# Fitting a minibinder to a plant glutathione transferase

A tryptophan stands out from a helix of this rosid glutathione transferase, at one end of a ridge of aromatic side chains. Beside the ridge lies a more polar stretch of proline, asparagine, glutamine and cysteine. A 68-residue helical minibinder is modelled against both.

Target sequence: MAVLELWKEVEAHQFDSPSSKIAWEAFYKPFFGMVTDSAAVEENEGKLAKVLDVYEARLTQSKYLASDCFTLADLHHLPNIQCLLATPAKKLIDSRPHVCAWVKEITARPAWSKVLAMQKQ

Starting binder sequence: MSAEEFRARTNAVFEAAGVESLADLSDATRAELESISIEVFRDKGYDMDDPNNRLYAYNLTHYAWLLR

Predicted structure:
């Protein structure tokens, strides 16, 4: 219980902000024909790299963030991770072996798990 | 659909709902917003039966609130 709530809070308060800013600037803006703010992307890649360093260390000790099993703490990452993989920020995931393996694992889950992610609060 | 049109349509939905927080939106209002976001991607030729593409639309709905 406490470990699950901790990692849900890490997603909500640490992962979400930098990943959202990168997704907006590097995925959605180009989609709408708008110009990426490169400085904002660089700043938030720096913040995201620090978050992913914490994840990399955790994932050497656990298959999923909160548990040996997939939980809501992993699920809540899917919307922004899907966008990040379509941007140059993918390098931040690819350079971290345990984060990379975790991302591959959670994005390969059946379509119903992805539908549940869309109901994130 | 342009960014300006998207923002105008989603803002009209937010104004009609009259809520102070995204958490207060009804399921019907959320479905309306998601439908607008799906239309953005469908107009560009995306297959919106693909759950990966649905995640893009879901995320876009959250950004609409932040940018309102």
């Amino acid at each position: 219980m406490a470990v699950l709530e901790l990692w849900k809070e890490v997603e909500a308060h640490q992962f979400d902000s930098p990943s959202s800013k990168i997704a907006w600037e590097a995925f959605y803006k180009p989609f709408f024909g708008m110009v990426t703010d490169s400085a904002a992307v660089e700043e938030n890649e720096g913040k995201l790299a620090k978050v992913l360093d914490v994840y990399e260390a955790r994932l050497t000790q656990s298959k999923y963030l909160a548990s040996d099993c997939f939980t809501l703490a992993d699920l809540h990452h899917l919307p922004n991770i899907q966008c990040l993989l379509a941007t140059p920020a993918k390098k931040l995931i690819d350079s971290r072996p345990h984060v990379c393996a975790w991302v591959k694992e959670i994005t390969a889950r059946p379509a119903w798990s992805k539908v549940l992610a869309m109901q994130k609060q | 659909m342009s960014a300006e049109e998207f923002r105008a349509r989603t803002n009209a939905v937010f104004e009609a709902a009259g809520v102070e927080s995204l958490a207060d939106l009804s399921d019907a209002t959320r479905a309306e917003l998601e439908s607008i976001s799906i239309e953005v991607f469908r107009d560009k030729g995306y297959d919106m039966d693909d759950p990966n593409n649905r995640l893009y639309a879901y995320n876009l709905t959250h950004y609409a609130w932040l940018l309102r």

Every structure and outcome here is computed, and none is measured. Each round makes replacements in the parent sequence, the best design so far, and is judged against it. Residues belong to the binder unless marked as the target's.

## The aromatic ridge

Round 1 combines R54Y, L55K and L60D in the third helix. Arg54 rests on target Met118, Leu55 on target Leu78, Pro79, Gln82 and Lys114, and Leu60 on target Tyr28 and Phe32. The variant scores far below the parent sequence and is dropped. It cannot be placed reliably on the target, so its contacts are unknown. Burying aspartate against aromatic rings is a plausible cost, but the replacements cannot be separated.

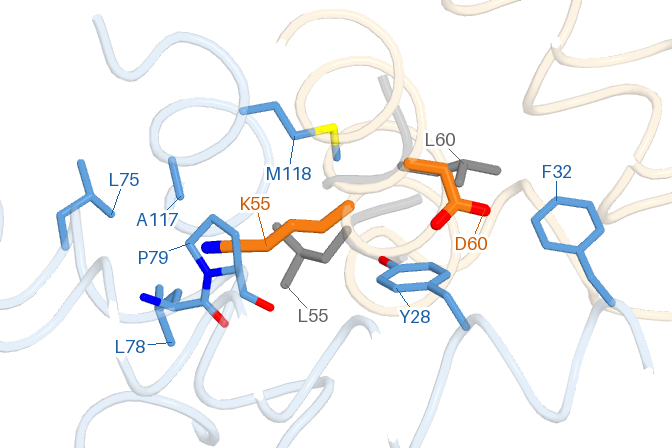
L55K and L60D, laid onto the earlier design's pose, with old side chains gray, new ones orange and target residues, including Tyr28, Phe32 and Pro79, blue. The close-ups each come from a single predicted structure, whose polar contacts are dashed; the discussion ignores those that don't recur across predictions.

Round 2 makes F41L in the second helix, where Phe41 meets target Phe27, Tyr28 and Phe31. The replacement is predicted to be harmful. Leu41 reaches only target Phe31, which neighbouring Val40 no longer touches. Leucine is still hydrophobic, but it probably lacks the breadth to span this cluster of rings.

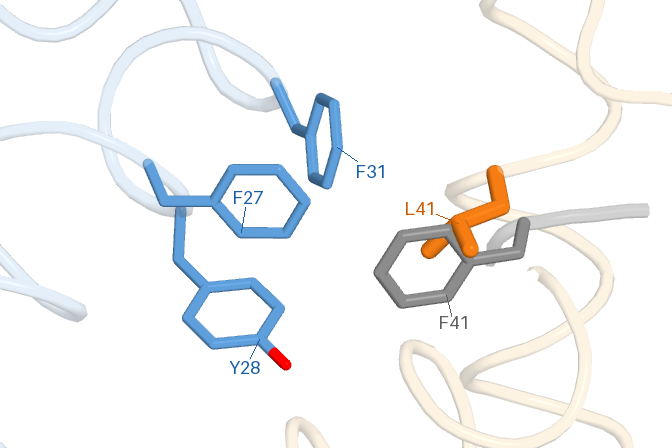
F41L beside target Phe27, Tyr28 and Phe31.

Round 3 tries A3Y in the first helix, where Ala3 touches target Phe32. It scores above the parent sequence and is carried forward. Tyr3 keeps that contact and extends to target Trp24 and Met34, likely covering nonpolar surface that a methyl group leaves exposed.

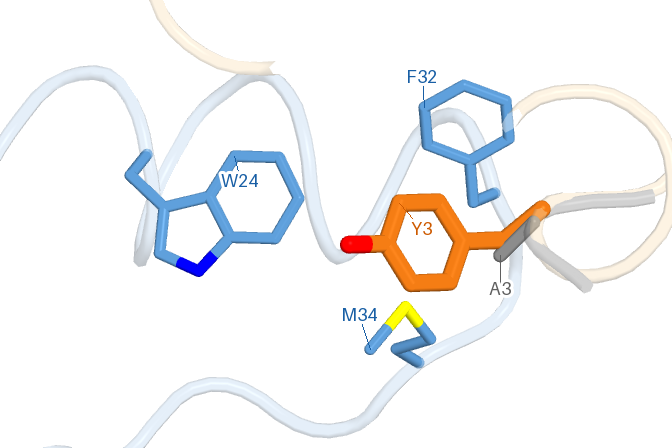
A3Y with target Trp24, Phe32 and Met34.

## The face of the third helix

Round 4 introduces N59I. Asn59 lies against target Tyr28 and Pro79, and hydrogen bonds to target Asn80 and the target Pro79 backbone. The change is predicted to be very harmful. Ile59 touches target Tyr28, Pro79 and Cys83 but makes no hydrogen bonds, and Pro51 and Asn52 lose packing at the start of the helix. A hydrocarbon of similar size probably leaves the target's polar groups covered and without a partner.

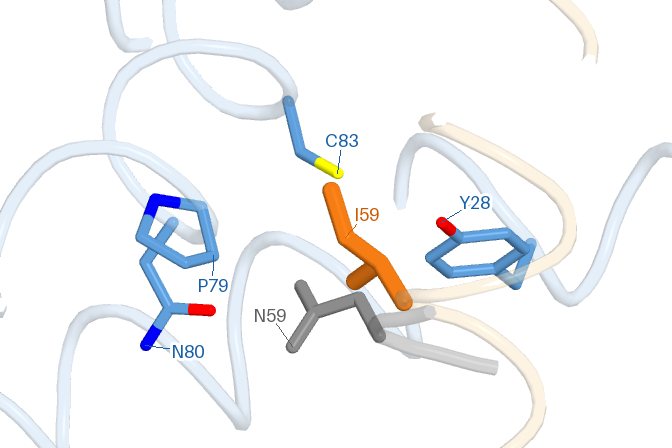
N59I among target Tyr28, Pro79, Asn80 and Cys83.

Round 5 joins F6L, L60F and L67D. Phe6 contacts target Phe32, Leu60 target Tyr28 and Phe32, and Leu67 target Trp24. Together they score far below the parent sequence. Leu6 and Phe60 keep the same partners, while Asp67 has no lasting contact, and Pro51, Arg54 and Tyr58 lose some packing. Removing hydrophobic cover from target Trp24 may contribute, as may the altered sizes at the other positions.

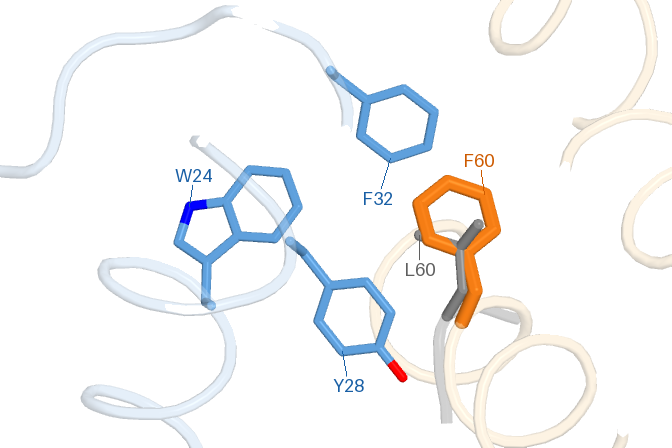
L60F near target Trp24, Tyr28 and Phe32.

Round 6 brings V40M, N59M and Y63W. Val40 sits on target Phe31 and Phe32, and Asn59 bonds to target Pro79 and Asn80. Tyr63 lies along target Ser20, Ala23, Trp24 and Tyr28, hydrogen bonding to the target's Ser20 backbone and Asn80. The prediction is strongly harmful. Met40 keeps its partners, Met59 touches target Pro79, Cys83 and Met118, and Trp63 touches target Ser20, Trp24 and Tyr28. The hydrogen bonds from positions 59 and 63 vanish, a likely cost that echoes round 4 but is not isolated here.

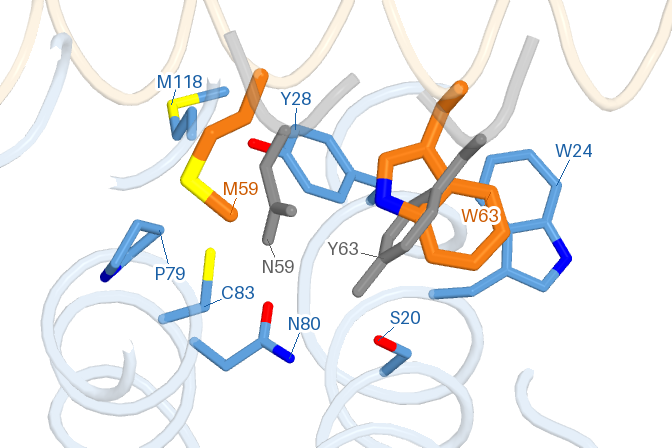
Y63W and N59M with target Ser20, Trp24, Tyr28, Pro79 and Asn80.

Round 7 tests V40D, L60F and Y63F. The old residues all face the ridge: Val40 at target Phe31 and Phe32, Leu60 at target Tyr28 and Phe32, and Tyr63 around target Trp24 and Tyr28. This set scores far below the parent sequence, and no dependable binding arrangement emerges. A charge beside the phenylalanines, crowding at position 60 or the missing hydroxyl could each play a part.

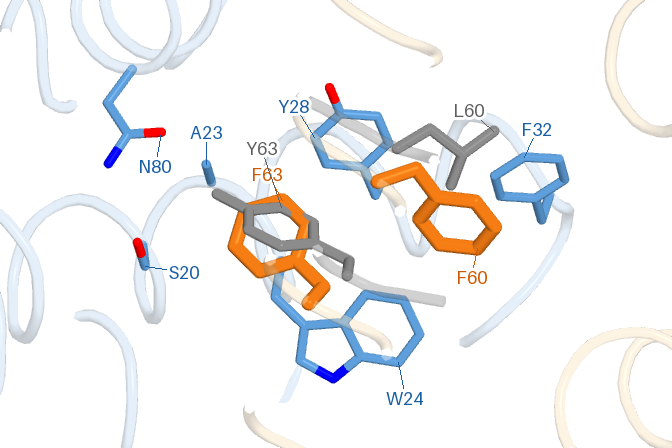
Y63F and L60F with target Ser20, Trp24, Tyr28, Phe32 and Asn80.

## Around the target's phenylalanines

Round 8 makes Y3E, replacing the ring that covers target Trp24, Phe32 and Met34. It is predicted to be very harmful. Glu3 still reaches target Phe32 and Met34 but loses the tryptophan. With alanine and glutamate both behind tyrosine, this patch appears to prefer a broad, uncharged side chain.

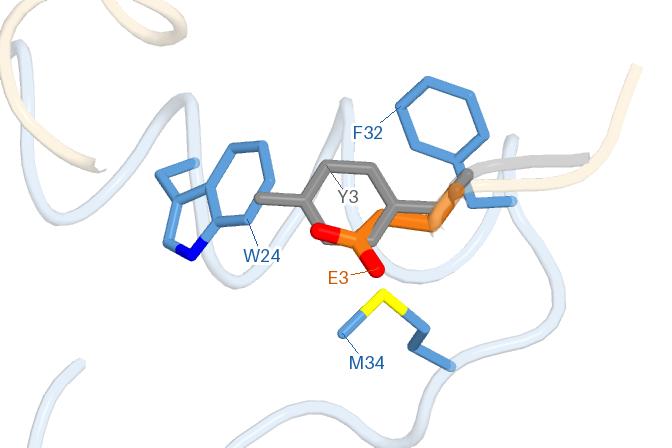
Y3E facing target Trp24, Phe32 and Met34.

In round 9, F6I alters the first-helix residue that leans on target Phe32. The result falls below the parent sequence. Ile6 keeps that contact, but Tyr63 loses its touch on target Ala23 and its hydrogen bond to target Asn80. Exchanging a flat ring for a branched chain may shift how the helices settle on the ridge.

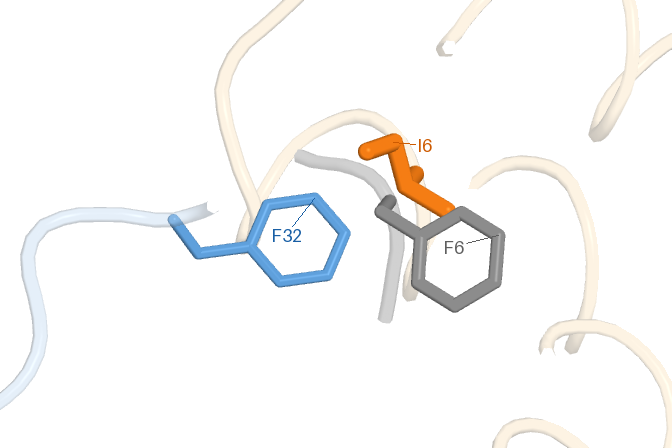
F6I next to target Phe32.

Round 10 repeats F41L, now with Tyr3 present and Phe41 still against target Phe27, Tyr28 and Phe31. Again it is predicted to be harmful. Leu41 retains only target Phe31, suggesting that extra packing from the first helix does not substitute for a ring here.

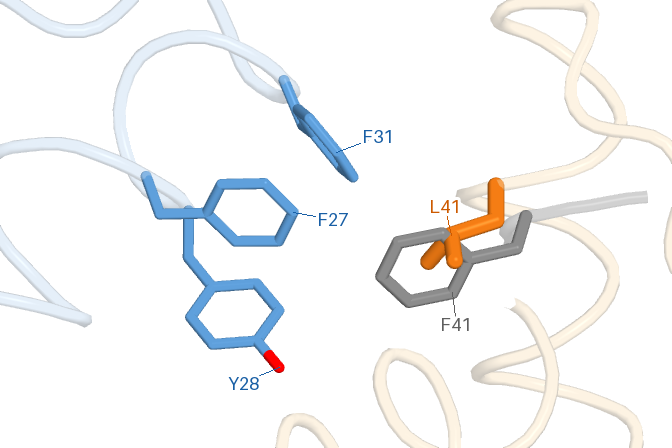
F41L with target Phe27, Tyr28 and Phe31.

## The polar stretch and its neighbours

Round 11 tries Y63Q. Tyr63 spans target Ser20, Ala23, Trp24 and Tyr28, with hydrogen bonds to the target's Ser20 backbone and Asn80. The replacement is predicted to be helpful and joins Tyr3 in the parent sequence. Gln63 keeps the bond to target Ser20 and the packing on target Trp24 and Tyr28, while giving up target Ala23 and Asn80. A backbone hydrogen bond also appears from Leu60 to target Tyr28. The slimmer, flexible amide may let the helix seat better while preserving a polar anchor.

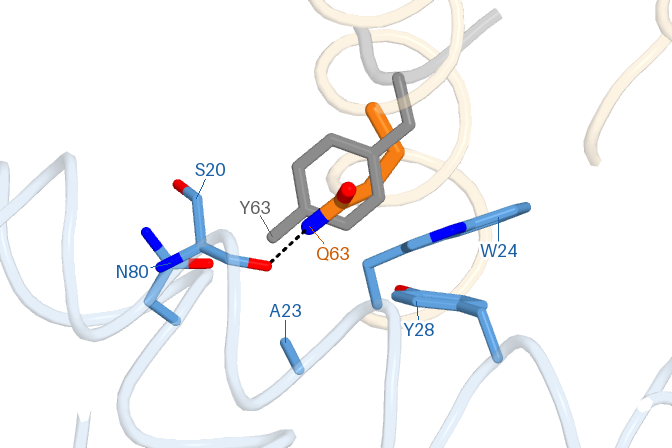
Y63Q among target Ser20, Ala23, Trp24, Tyr28 and Asn80.

Round 12 removes a side chain with L55G. In the current model, Leu55 contacts target Pro79, Gln82, Trp112 and Leu116. The variant scores about level with the parent sequence, which keeps leucine. Gly55 only grazes target Gln82, Trp112 and Ser113, while Asn52 trades packing on target Gln82 for a backbone hydrogen bond. Either that bond compensates, or the leucine contributes less than its contacts suggest.

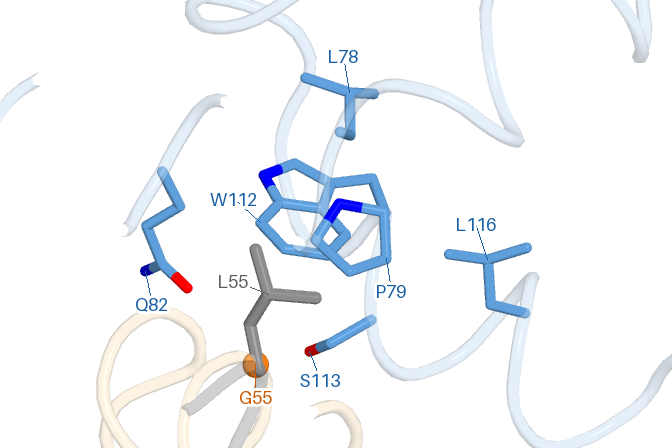
L55G near target Pro79, Gln82, Trp112, Ser113 and Leu116.

Round 13 makes N59Y, where Asn59 now touches target Pro79 and Cys83 and hydrogen bonds to target Asn80. It lands far below the parent sequence. Tyr59 lies against target Pro79 and Trp112 without that bond, and Gln63 loses target Trp24. Tyrosine's hydroxyl probably sits too far out to stand in for the short amide, so it loses the bond just as isoleucine and methionine do.

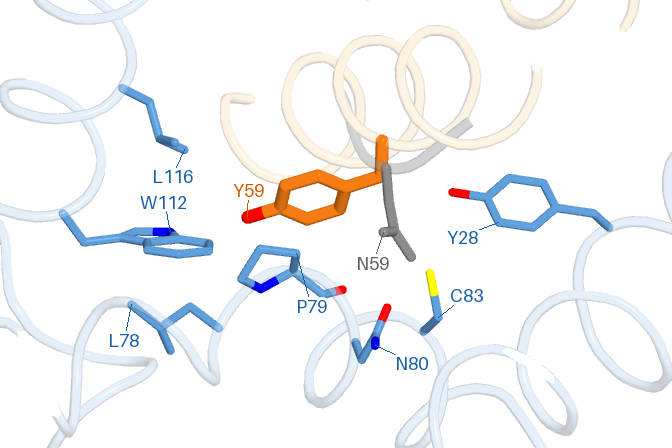
N59Y with target Pro79, Asn80, Cys83 and Trp112.

Round 14 combines F41Y, N52S and L67E. Phe41 meets target Tyr28 and Phe31, Asn52 target Gln82, and Leu67 target Trp24. The combination is predicted to be very harmful. Tyr41 holds only target Phe31, Ser52 makes a backbone hydrogen bond to target Gln82, and Glu67 scarcely reaches target Trp24. Phe6 and Gln63 also lose ridge contacts. Thinner cover of the aromatic surface is a likely cause, though no single replacement can be blamed.

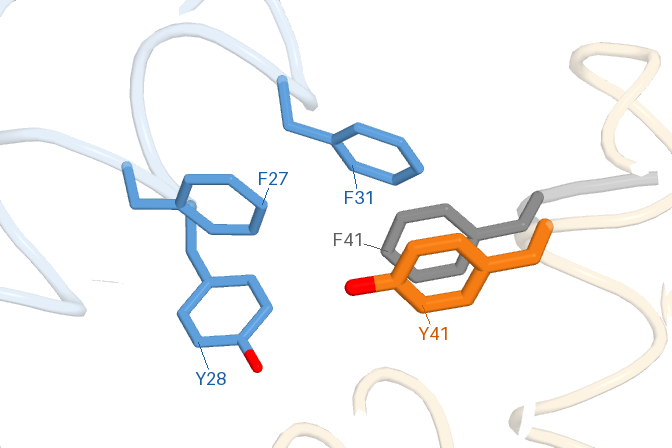
F41Y beside target Phe27, Tyr28 and Phe31.

Round 15 uses V40A to trim the residue resting on target Phe31 and Phe32. This is predicted to be harmless, with no clear gain, so valine stays. Ala40 touches only target Phe31, which suggests that the lost contact carries little weight.

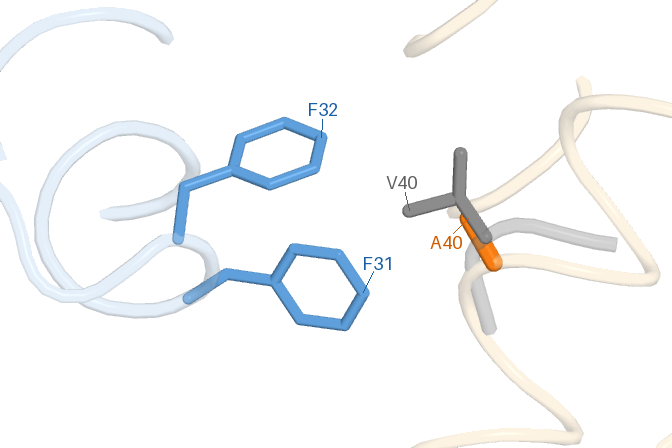
V40A against target Phe31 and Phe32.

Round 16 tests Y56T. Tyr56 bridges the ridge and the polar stretch, touching target Phe27, Gln82 and Cys83, with a backbone hydrogen bond to target Tyr28. The variant scores far below the parent sequence. Thr56 keeps all of these except target Gln82, and Asn59 loses target Cys83. Such modest changes only partly explain the drop, but the ring may fill space that threonine leaves empty.

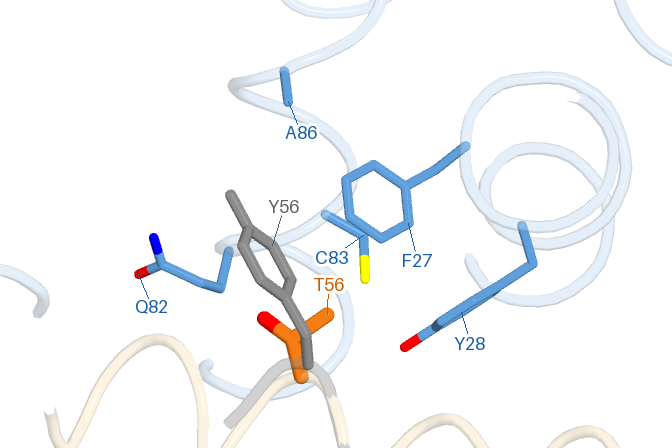
Y56T among target Phe27, Tyr28, Gln82, Cys83 and Ala86.

## The flanks of the ridge

Round 17 brings F6W, L22E and A23I. Phe6 contacts target Phe32, while the binder's loop residues Leu22 and Ala23 make no persistent target contact. The set scores above the parent sequence, and all three are carried forward. Trp6 spans target Trp24 and Phe32, and Glu22 and Ile23 stay off the interface. Elsewhere, His62 gains a hydrogen bond to target Asp16, while Leu60 loses target Phe32. The larger ring is a plausible source of the gain, but the loop replacements could act through the binder's fold.

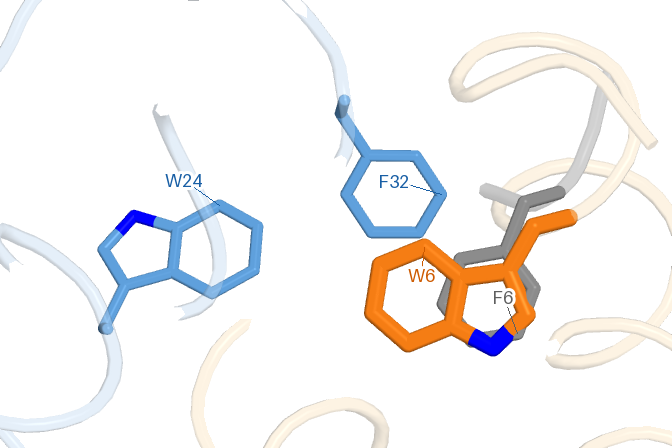
F6W with target Trp24 and Phe32.

Round 18 makes K44R in the second helix, where Lys44 lies on target Phe31 and hydrogen bonds to its backbone. The outcome is essentially unchanged, and lysine is retained. Arg44 touches target Phe31 and Phe32 without the hydrogen bond, so the two long, positive side chains may offer an even trade.

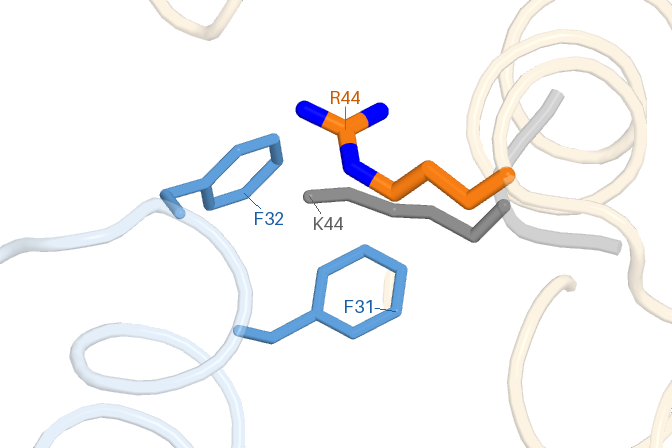
K44R beside target Phe31 and Phe32.

Round 19 joins K44D, Q63K and L67E. Lys44 engages target Phe31, Gln63 target Ser20, Trp24 and Tyr28, and Leu67 target Trp24. Together they are predicted to be very harmful. The binder shifts on the target: Asp44 touches target Phe31 without a hydrogen bond, Lys63 only brushes target Tyr28, and Glu67 has no stable contact. Trp6, Val40 and Phe41 also lose ridge contacts. New charges along a nonpolar surface probably disturb the fit, though their separate effects are unknown.

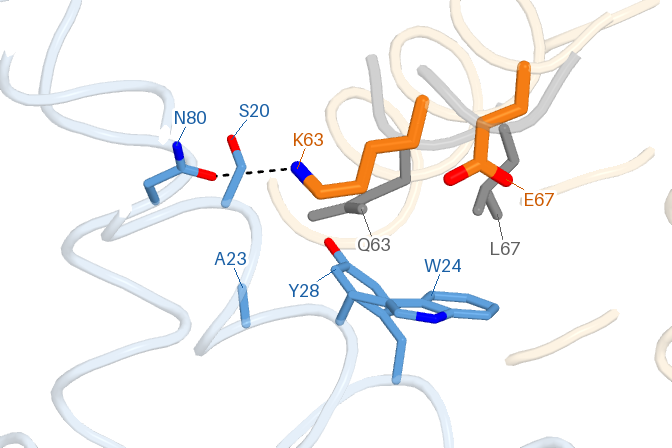
Q63K and L67E near target Ser20, Trp24 and Tyr28.

## The whole interface

The best design comes from round 17 and carries A3Y, F6W, L22E, A23I and Y63Q. It scores far above the starting design, and its interface is predicted with confidence.

Final binder sequence: MSYEEWRARTNAVFEAAGVESEIDLSDATRAELESISIEVFRDKGYDMDDPNNRLYAYNLTHQAWLLR

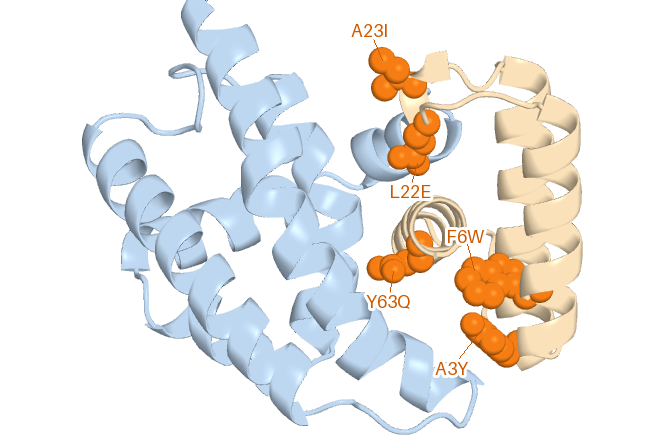
The final complex, with the target pale blue, the binder pale orange and side chains that differ from the start as orange spheres.

The predictions favor broad aromatic cover of the target ridge formed by Trp24, Phe27, Tyr28, Phe31 and Phe32. That means tyrosine at binder positions 3 and 56, phenylalanine at 41 and a ring at 6, where the best design has tryptophan. They also favor well-placed amides: asparagine at 59 for target Asn80, and glutamine at 63 for the target Ser20 backbone.

Position 40 tolerates alanine, 55 glycine and 44 arginine. Leucines at 60 and 67 are reasonable to keep, although they are only tested in combinations. The predictions argue against shrinking the aromatic anchors, putting a hydrophobic or bulky residue at 59, and adding acidic side chains against the ridge, a penalty isolated at position 3 and only suggested elsewhere.